# Minibinder mutations against an MscS domain-containing protein

The target was a mechanosensitive ion channel MscS domain-containing protein from Paenibacillus.

Target sequence: MCFFCWKPSRELERRVRRLEVEFEAFRELTAGEIQRLEQEQLALKAEVTTLRGELLELEGQWIALTAEVAELREQVETGLFPQPELRAFLESKLGDTVSITLPDASLQGVVITVGVDAVQIREASGELVTIPLAQITAVQ

Starting binder: EESYEFVAVRPTADDDDPPAVLYFPDRLRPRPDGPPDPDEYARRYEPIARRLLRRLPGYPADDYTFRLRRFRR

The predicted pose of the binder on its target:
């Protein structure tokens, strides 16, 4: 049984064992680097998701602001500013006769329709008159 | 004593549809030299009238045209 006692076989076994140790150390180092890169990739993906959500929020705010600016611009250009208290009063007078005071006129009629910017009355002649709320100085 | 008003008329509707009279005091005042220029009033007041009617229930504003009419009061 001499083949297991061969001197070159012992030296080869030591060399193989040393290579195995070095290979396992390399595998552990490489696995650590892969894990670190995977963690960095996950962190970057989370950051991109967060930034994408922030961009969608900002886009929504921009759309809303642009719509508000367009509405305010129309109010200035037309002179049709909101009159919520006057509108509510006239809504309470639907079907009733009111007297409306304007800068150059006084009108009297039955309240037919009340809108955001105007009231419509029917005069005694049967004619429908549409009056911008912004022009009314008094109502009774 | 004489003044003018801006009237919305539905050109494609039945003849029995009444006009919607629009009151804009600054443009309806009597003028010392005669009736107001229809083209000047149309340029200035038609866009305002369309916005106003568009927001009034029961008025499909795009169906209406506008003209001046003598105000009888």
């Amino acid at each position: 049984m001499c083949f297991f006692c061969w001197k070159p076989s012992r030296e080869l076994e030591r060399r193989v064992r040393r290579l195995e140790v070095e290979f396992e150390a390399f595998r552990e180092l490489t696995a650590g680097e892969i894990q670190r890169l995977e963690q960095e990739q996950l962190a970057l993906k989370a950051e991109v998701t967060t930034l994408r959500g922030e961009l969608l929020e900002l886009e929504g705010q921009w759309i809303a602001l642009t719509a508000e600016v367009a509405e305010l611009r129309e109010q200035v250009e037309t002179g049709l500013f909101p009159q919520p208290e006057l509108r509510a009063f006239l809504e309470s007078k639907l079907g009733d006769t009111v007297s409306i005071t304007l800068p150059d006129a006084s009108l009297q009629g039955v309240v037919i329709t009340v809108g955001v910017d105007a009231v419509q009355i029917r005069e005694a002649s049967g004619e429908l008159v549409t009056i911008p709320l912004a022009q009314i100085t008094a109502v009774q | 004593e004489e003044s003018y008003e801006f009237v919305a008329v539905r050109p494609t509707a039945d003849d029995d549809d009444p006009p919607a009279v629009l009151y804009f005091p600054d443009r309806l005042r009597p003028r010392p030299d005669g009736p107001p220029d229809p083209d000047e009033y149309a340029r200035r007041y038609e866009p305002i009238a369309r916005r106003l009617l568009r927001r009034l229930p029961g008025y499909p504003a795009d169906d209406y045209t506008f003209r001046l009419r003598r105000f009888r009061r």

All structures and outcomes here were computed by prediction, not measured in an assay.

## Round 1: R51K

For binding to the target, R51K was predicted to be detrimental. R51, on the binder's helix, had formed salt bridges with target E71, E74 and D117 and rested against T78 and L80. With lysine, no reliable pose emerged. The charge was unchanged, so arginine's longer reach and broad guanidinium group probably mattered. The starting design remained the baseline.

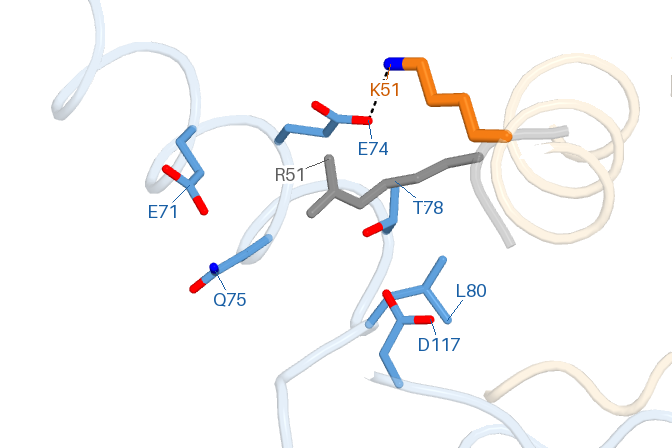
R51K near target E71, E74 and D117, with the old side chain gray, the new one orange and target residues blue. Dashes in these pictures mark polar contacts in a single prediction; the text counts only contacts that most of the models share.

## Round 2: L52M

With L52M, predicted recognition of the target improved. The helix residue L52 had touched target L80 and P132; methionine kept both and also reached A118. Its longer, flexible chain probably fitted this nonpolar patch more closely. L52M joined the baseline.

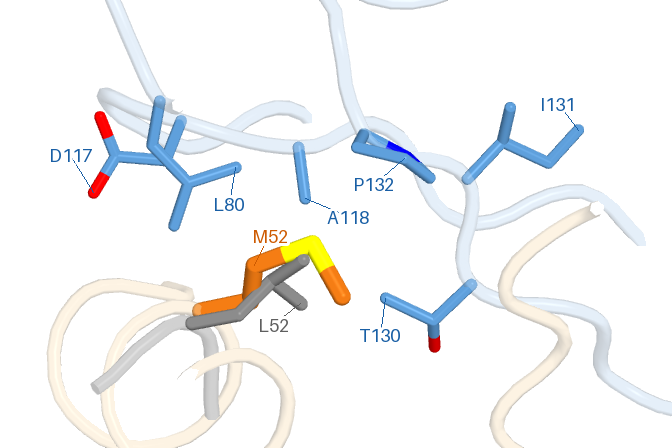
L52M near target L80, A118 and P132.

## Round 3: R73I

Against the target, R73I made for an essentially unchanged binder in the prediction. Neither residue made a lasting target contact from the binder's C-terminus, and small shifts elsewhere had little net effect. The mutation was not kept.

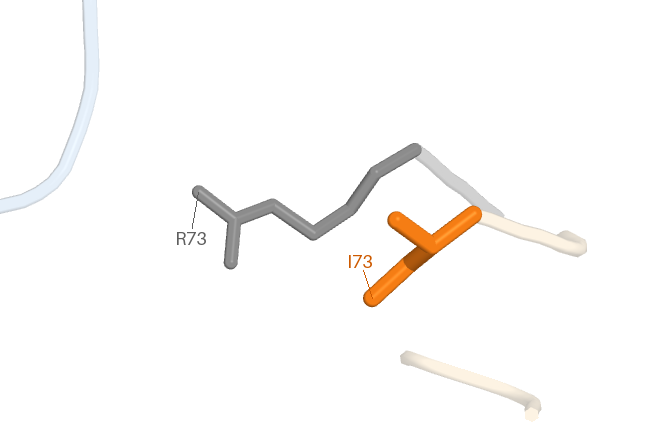
R73I, with the old binder overlaid on the new pose and no target residue close enough to draw.

## Round 4: R51L

After R51L, the predicted affinity was lower. Leucine touched only target E74, giving up arginine's salt bridges and its packing on T78 and L80. Binder R55 picked up a salt bridge to E74, apparently too little compensation. As with lysine, the result suggested that this acidic patch suited arginine specifically, and R51 stayed.

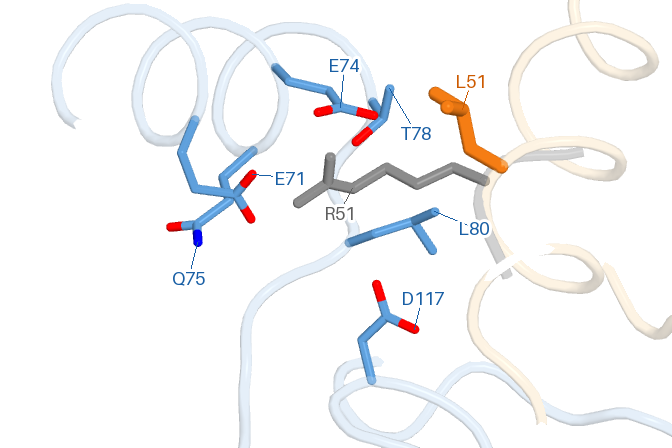
R51L near target E71, E74, L80 and D117.

## Round 5: A20T

The A20T variant gained predicted affinity. On the binder's second strand, A20 had only grazed target L128. Threonine packed against it and hydrogen-bonded to its backbone, as well as to Q120 and T130. The added hydroxyl probably reinforced the neighboring backbone pairing between binder and target strands. A20T was carried forward.

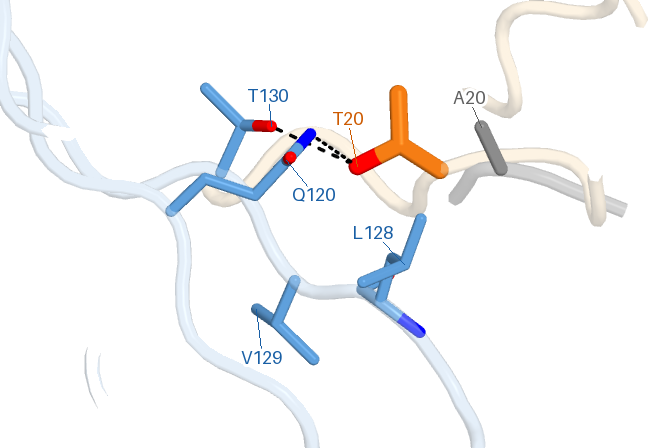
A20T near target Q120, L128 and T130.

## Round 6: Y23V

For binding, Y23V was predicted to be neutral. Y23, just past the second strand, had packed against target L102, I131 and P132 and hydrogen-bonded to D104. Valine retained only the I131 contact and the backbone hydrogen bond to T130, suggesting that these mattered more than the ring. The baseline kept Y23.

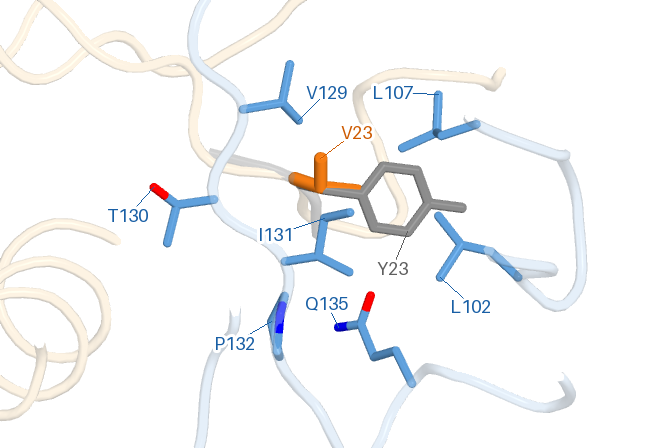
Y23V near target L102, T130, I131 and P132.

## Round 7: S3E

With S3E, predicted recognition continued essentially unaltered. Neither serine nor glutamate engaged the target from this loop near the binder's N-terminus, so the new charge had no evident partner. It was not adopted.

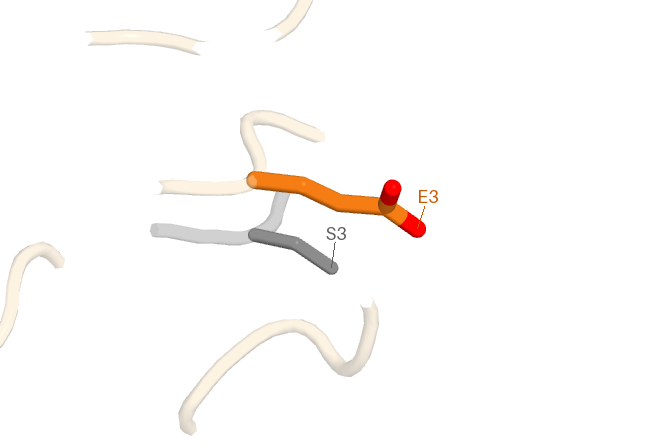
S3E, with no target residue close enough to draw.

## Round 8: L22I and P38R

Together, L22I and P38R made for a much better predicted binder. On the second strand, I22 lay against target T130 as leucine had; position 38, in the helix, made no stable target contact before or after. Elsewhere, binder T20 gained a hydrogen bond to the target's T130 backbone, while binder Y23 packed against target D104 and binder R27 formed a salt bridge with it.

Beta-branched isoleucine favors strands and may have steadied the pairing, while replacing proline may have altered the helix. Neither was tested alone, so the credit could not be divided. Both entered the baseline.

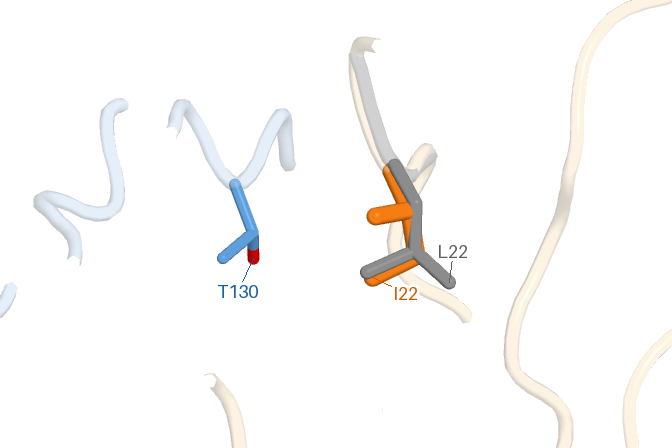
L22I beside target T130.

## Round 9: L68V

After L68V, the modelled affinity was lower. Neither residue made a persistent target contact from the binder's third strand, so the contacts did not explain the loss. L68 was retained.

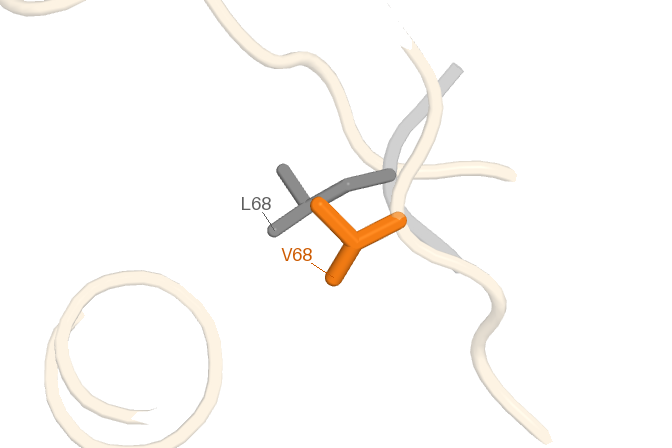
L68V, with no target residue close enough to draw.

## Round 10: M52Y

The M52Y variant lost a great deal of predicted affinity. Methionine had been nestled among target L80, A118, T130 and P132, whereas tyrosine reached only L80 and P132. Binder I48 also lost its contact with target L80. The rigid ring was probably too bulky to settle into the site, and M52 stayed.

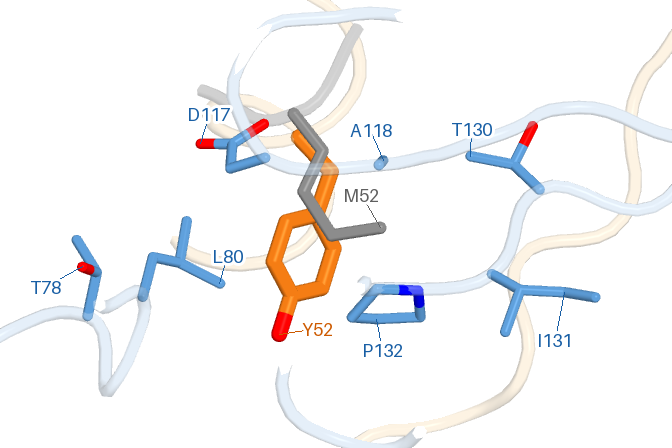
M52Y near target L80, A118, T130 and P132.

## Round 11: M52S

For binding, M52S was predicted to be strongly detrimental. No dependable pose was found, leaving no contacts to compare. Small, polar serine presumably could not fill the patch methionine had covered. Alongside leucine and tyrosine, this pointed to a need for a flexible, medium-sized hydrophobic side chain. The baseline was unchanged.

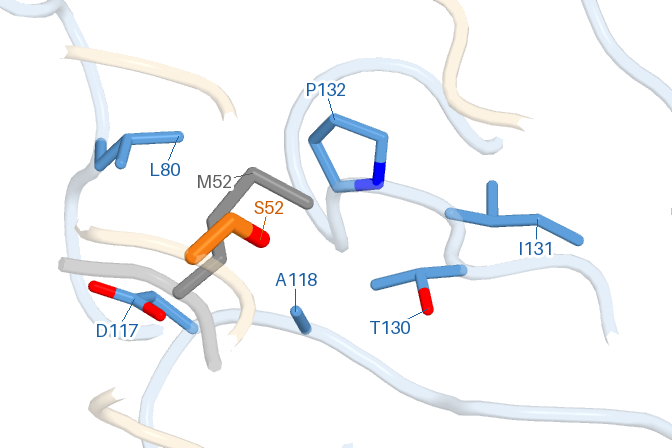
M52S near target L80, A118, T130 and P132.

## Round 12: R73Q

With R73Q, predicted recognition stayed about the same. In this baseline, the terminal R73 had formed salt bridges with target E123 and E127, and glutamine gave them up. Ion pairs from a mobile chain end probably contributed little, consistent with R73I. The mutation was dropped.

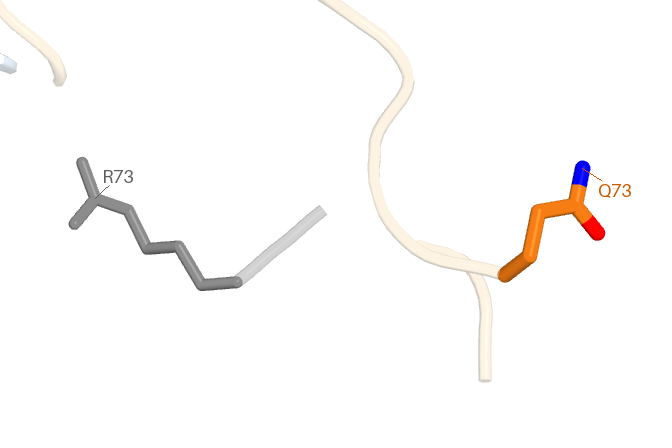
R73Q, with the old binder overlaid on the new pose and no target residue close enough to draw.

## Round 13: R69K

Against the target, R69K made for a much worse predicted binder. R69, on the third strand, had formed a salt bridge with target E127; lysine held no steady contact. The link between binder R27 and target D104 also disappeared, as did some packing by binder Y23 and M52. Shorter lysine may have failed to anchor this edge of the interface, so R69 remained.

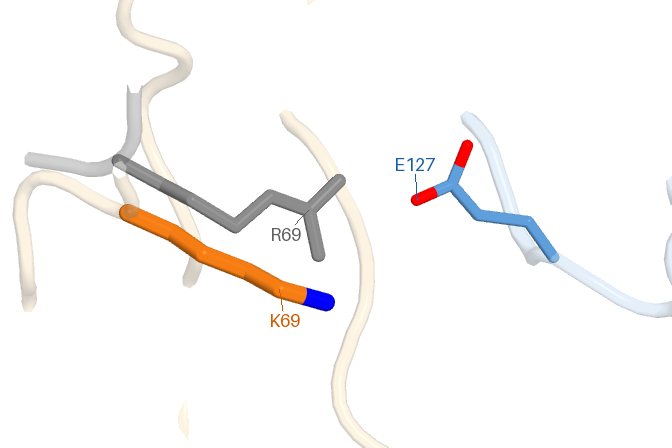
R69K near target E127.

## Round 14: D14P and Y59A

After D14P and Y59A, the predicted affinity was about the same. Both positions lay in binder loops. Position 14 had no regular target contact either way, while alanine removed Y59's hydrogen bond to target Q120. That bond seemed dispensable, although the mutations could have offset each other. Neither was kept.

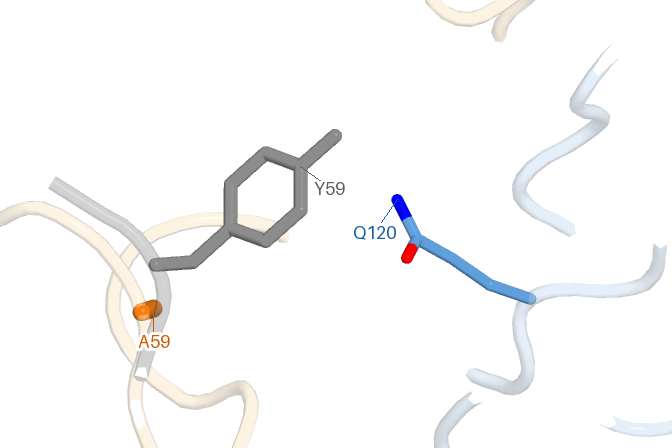
Y59A near target Q120.

## Round 15: R55I

The R55I variant lost much of its predicted affinity. From the helix, R55 had formed salt bridges with target E71 and D117 and a backbone hydrogen bond with V116. Isoleucine instead lay against target T113, G115, A118 and V119. This packing, even with new salt bridges from binder R51 and R54 to target E74, apparently could not replace the original polar network. R55 was retained.

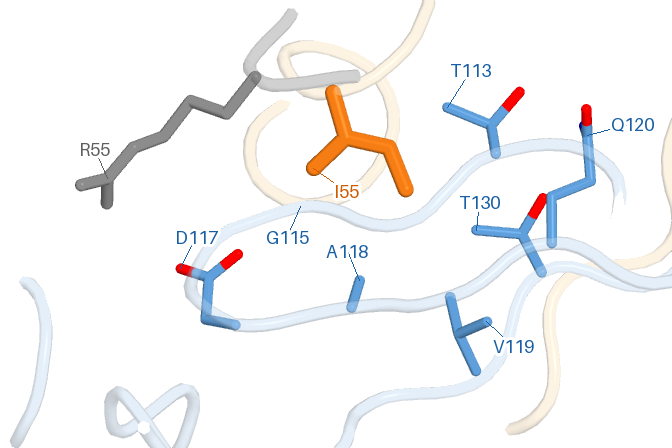
R55I near target T113, G115, D117, A118 and V119.

## Round 16: P57G

For binding, P57G was predicted to be detrimental. P57, in the loop after the helix, had rested on target V114. Glycine lost that contact, though binder L56 took it up. Binder R51 also lost its salt bridge to target D117, and binder Y59 its hydrogen bond to target Q120. Glycine's flexibility may have loosened the loop, and P57 stayed.

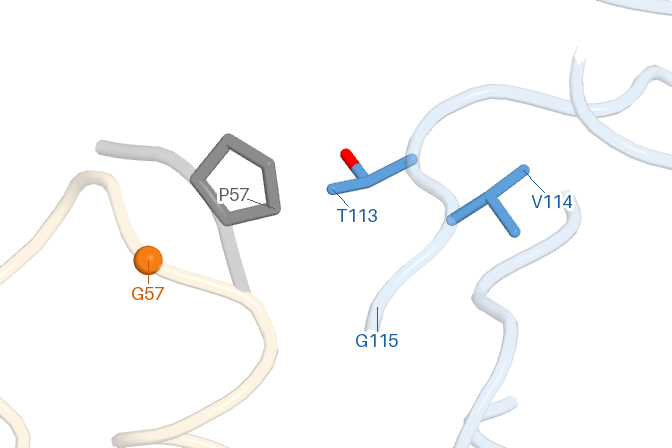
P57G near target T113, V114 and G115.

## Final design

The best design carried A20T, L22I, P38R and L52M. It was predicted to bind far better than the start, with a confidently modelled interface.

Final binder: EESYEFVAVRPTADDDDPPTVIYFPDRLRPRPDGPPDRDEYARRYEPIARRMLRRLPGYPADDYTFRLRRFRR

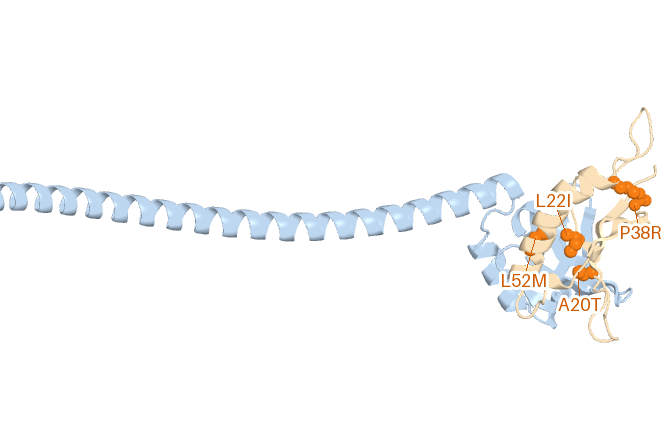
The final complex, with the target pale blue, the binder pale orange and side chains changed from the start as orange spheres.

## What the target wants

The predictions favored a binder that paired its backbone, through positions 21 and 23, with target L128 and T130, supported by a hydrogen-bonding threonine at 20. Isoleucine at 22 and arginine at 38 were favored as a pair.

They also favored arginines at binder positions 51 and 55, facing target E71 and D117, and at 69, facing target E127. Position 52 did best with flexible, nonpolar methionine against target L80, A118, T130 and P132. Proline at 57 and leucine at 68 were worth keeping, whereas binder positions 3, 23 and 73 tolerated the changes tried, as did 14 and 59 together.

The changes to avoid, by these predictions, were lysine at 51 or 69, aliphatic residues at 51 or 55, a bulky aromatic or small polar residue at 52, glycine at 57 and valine at 68.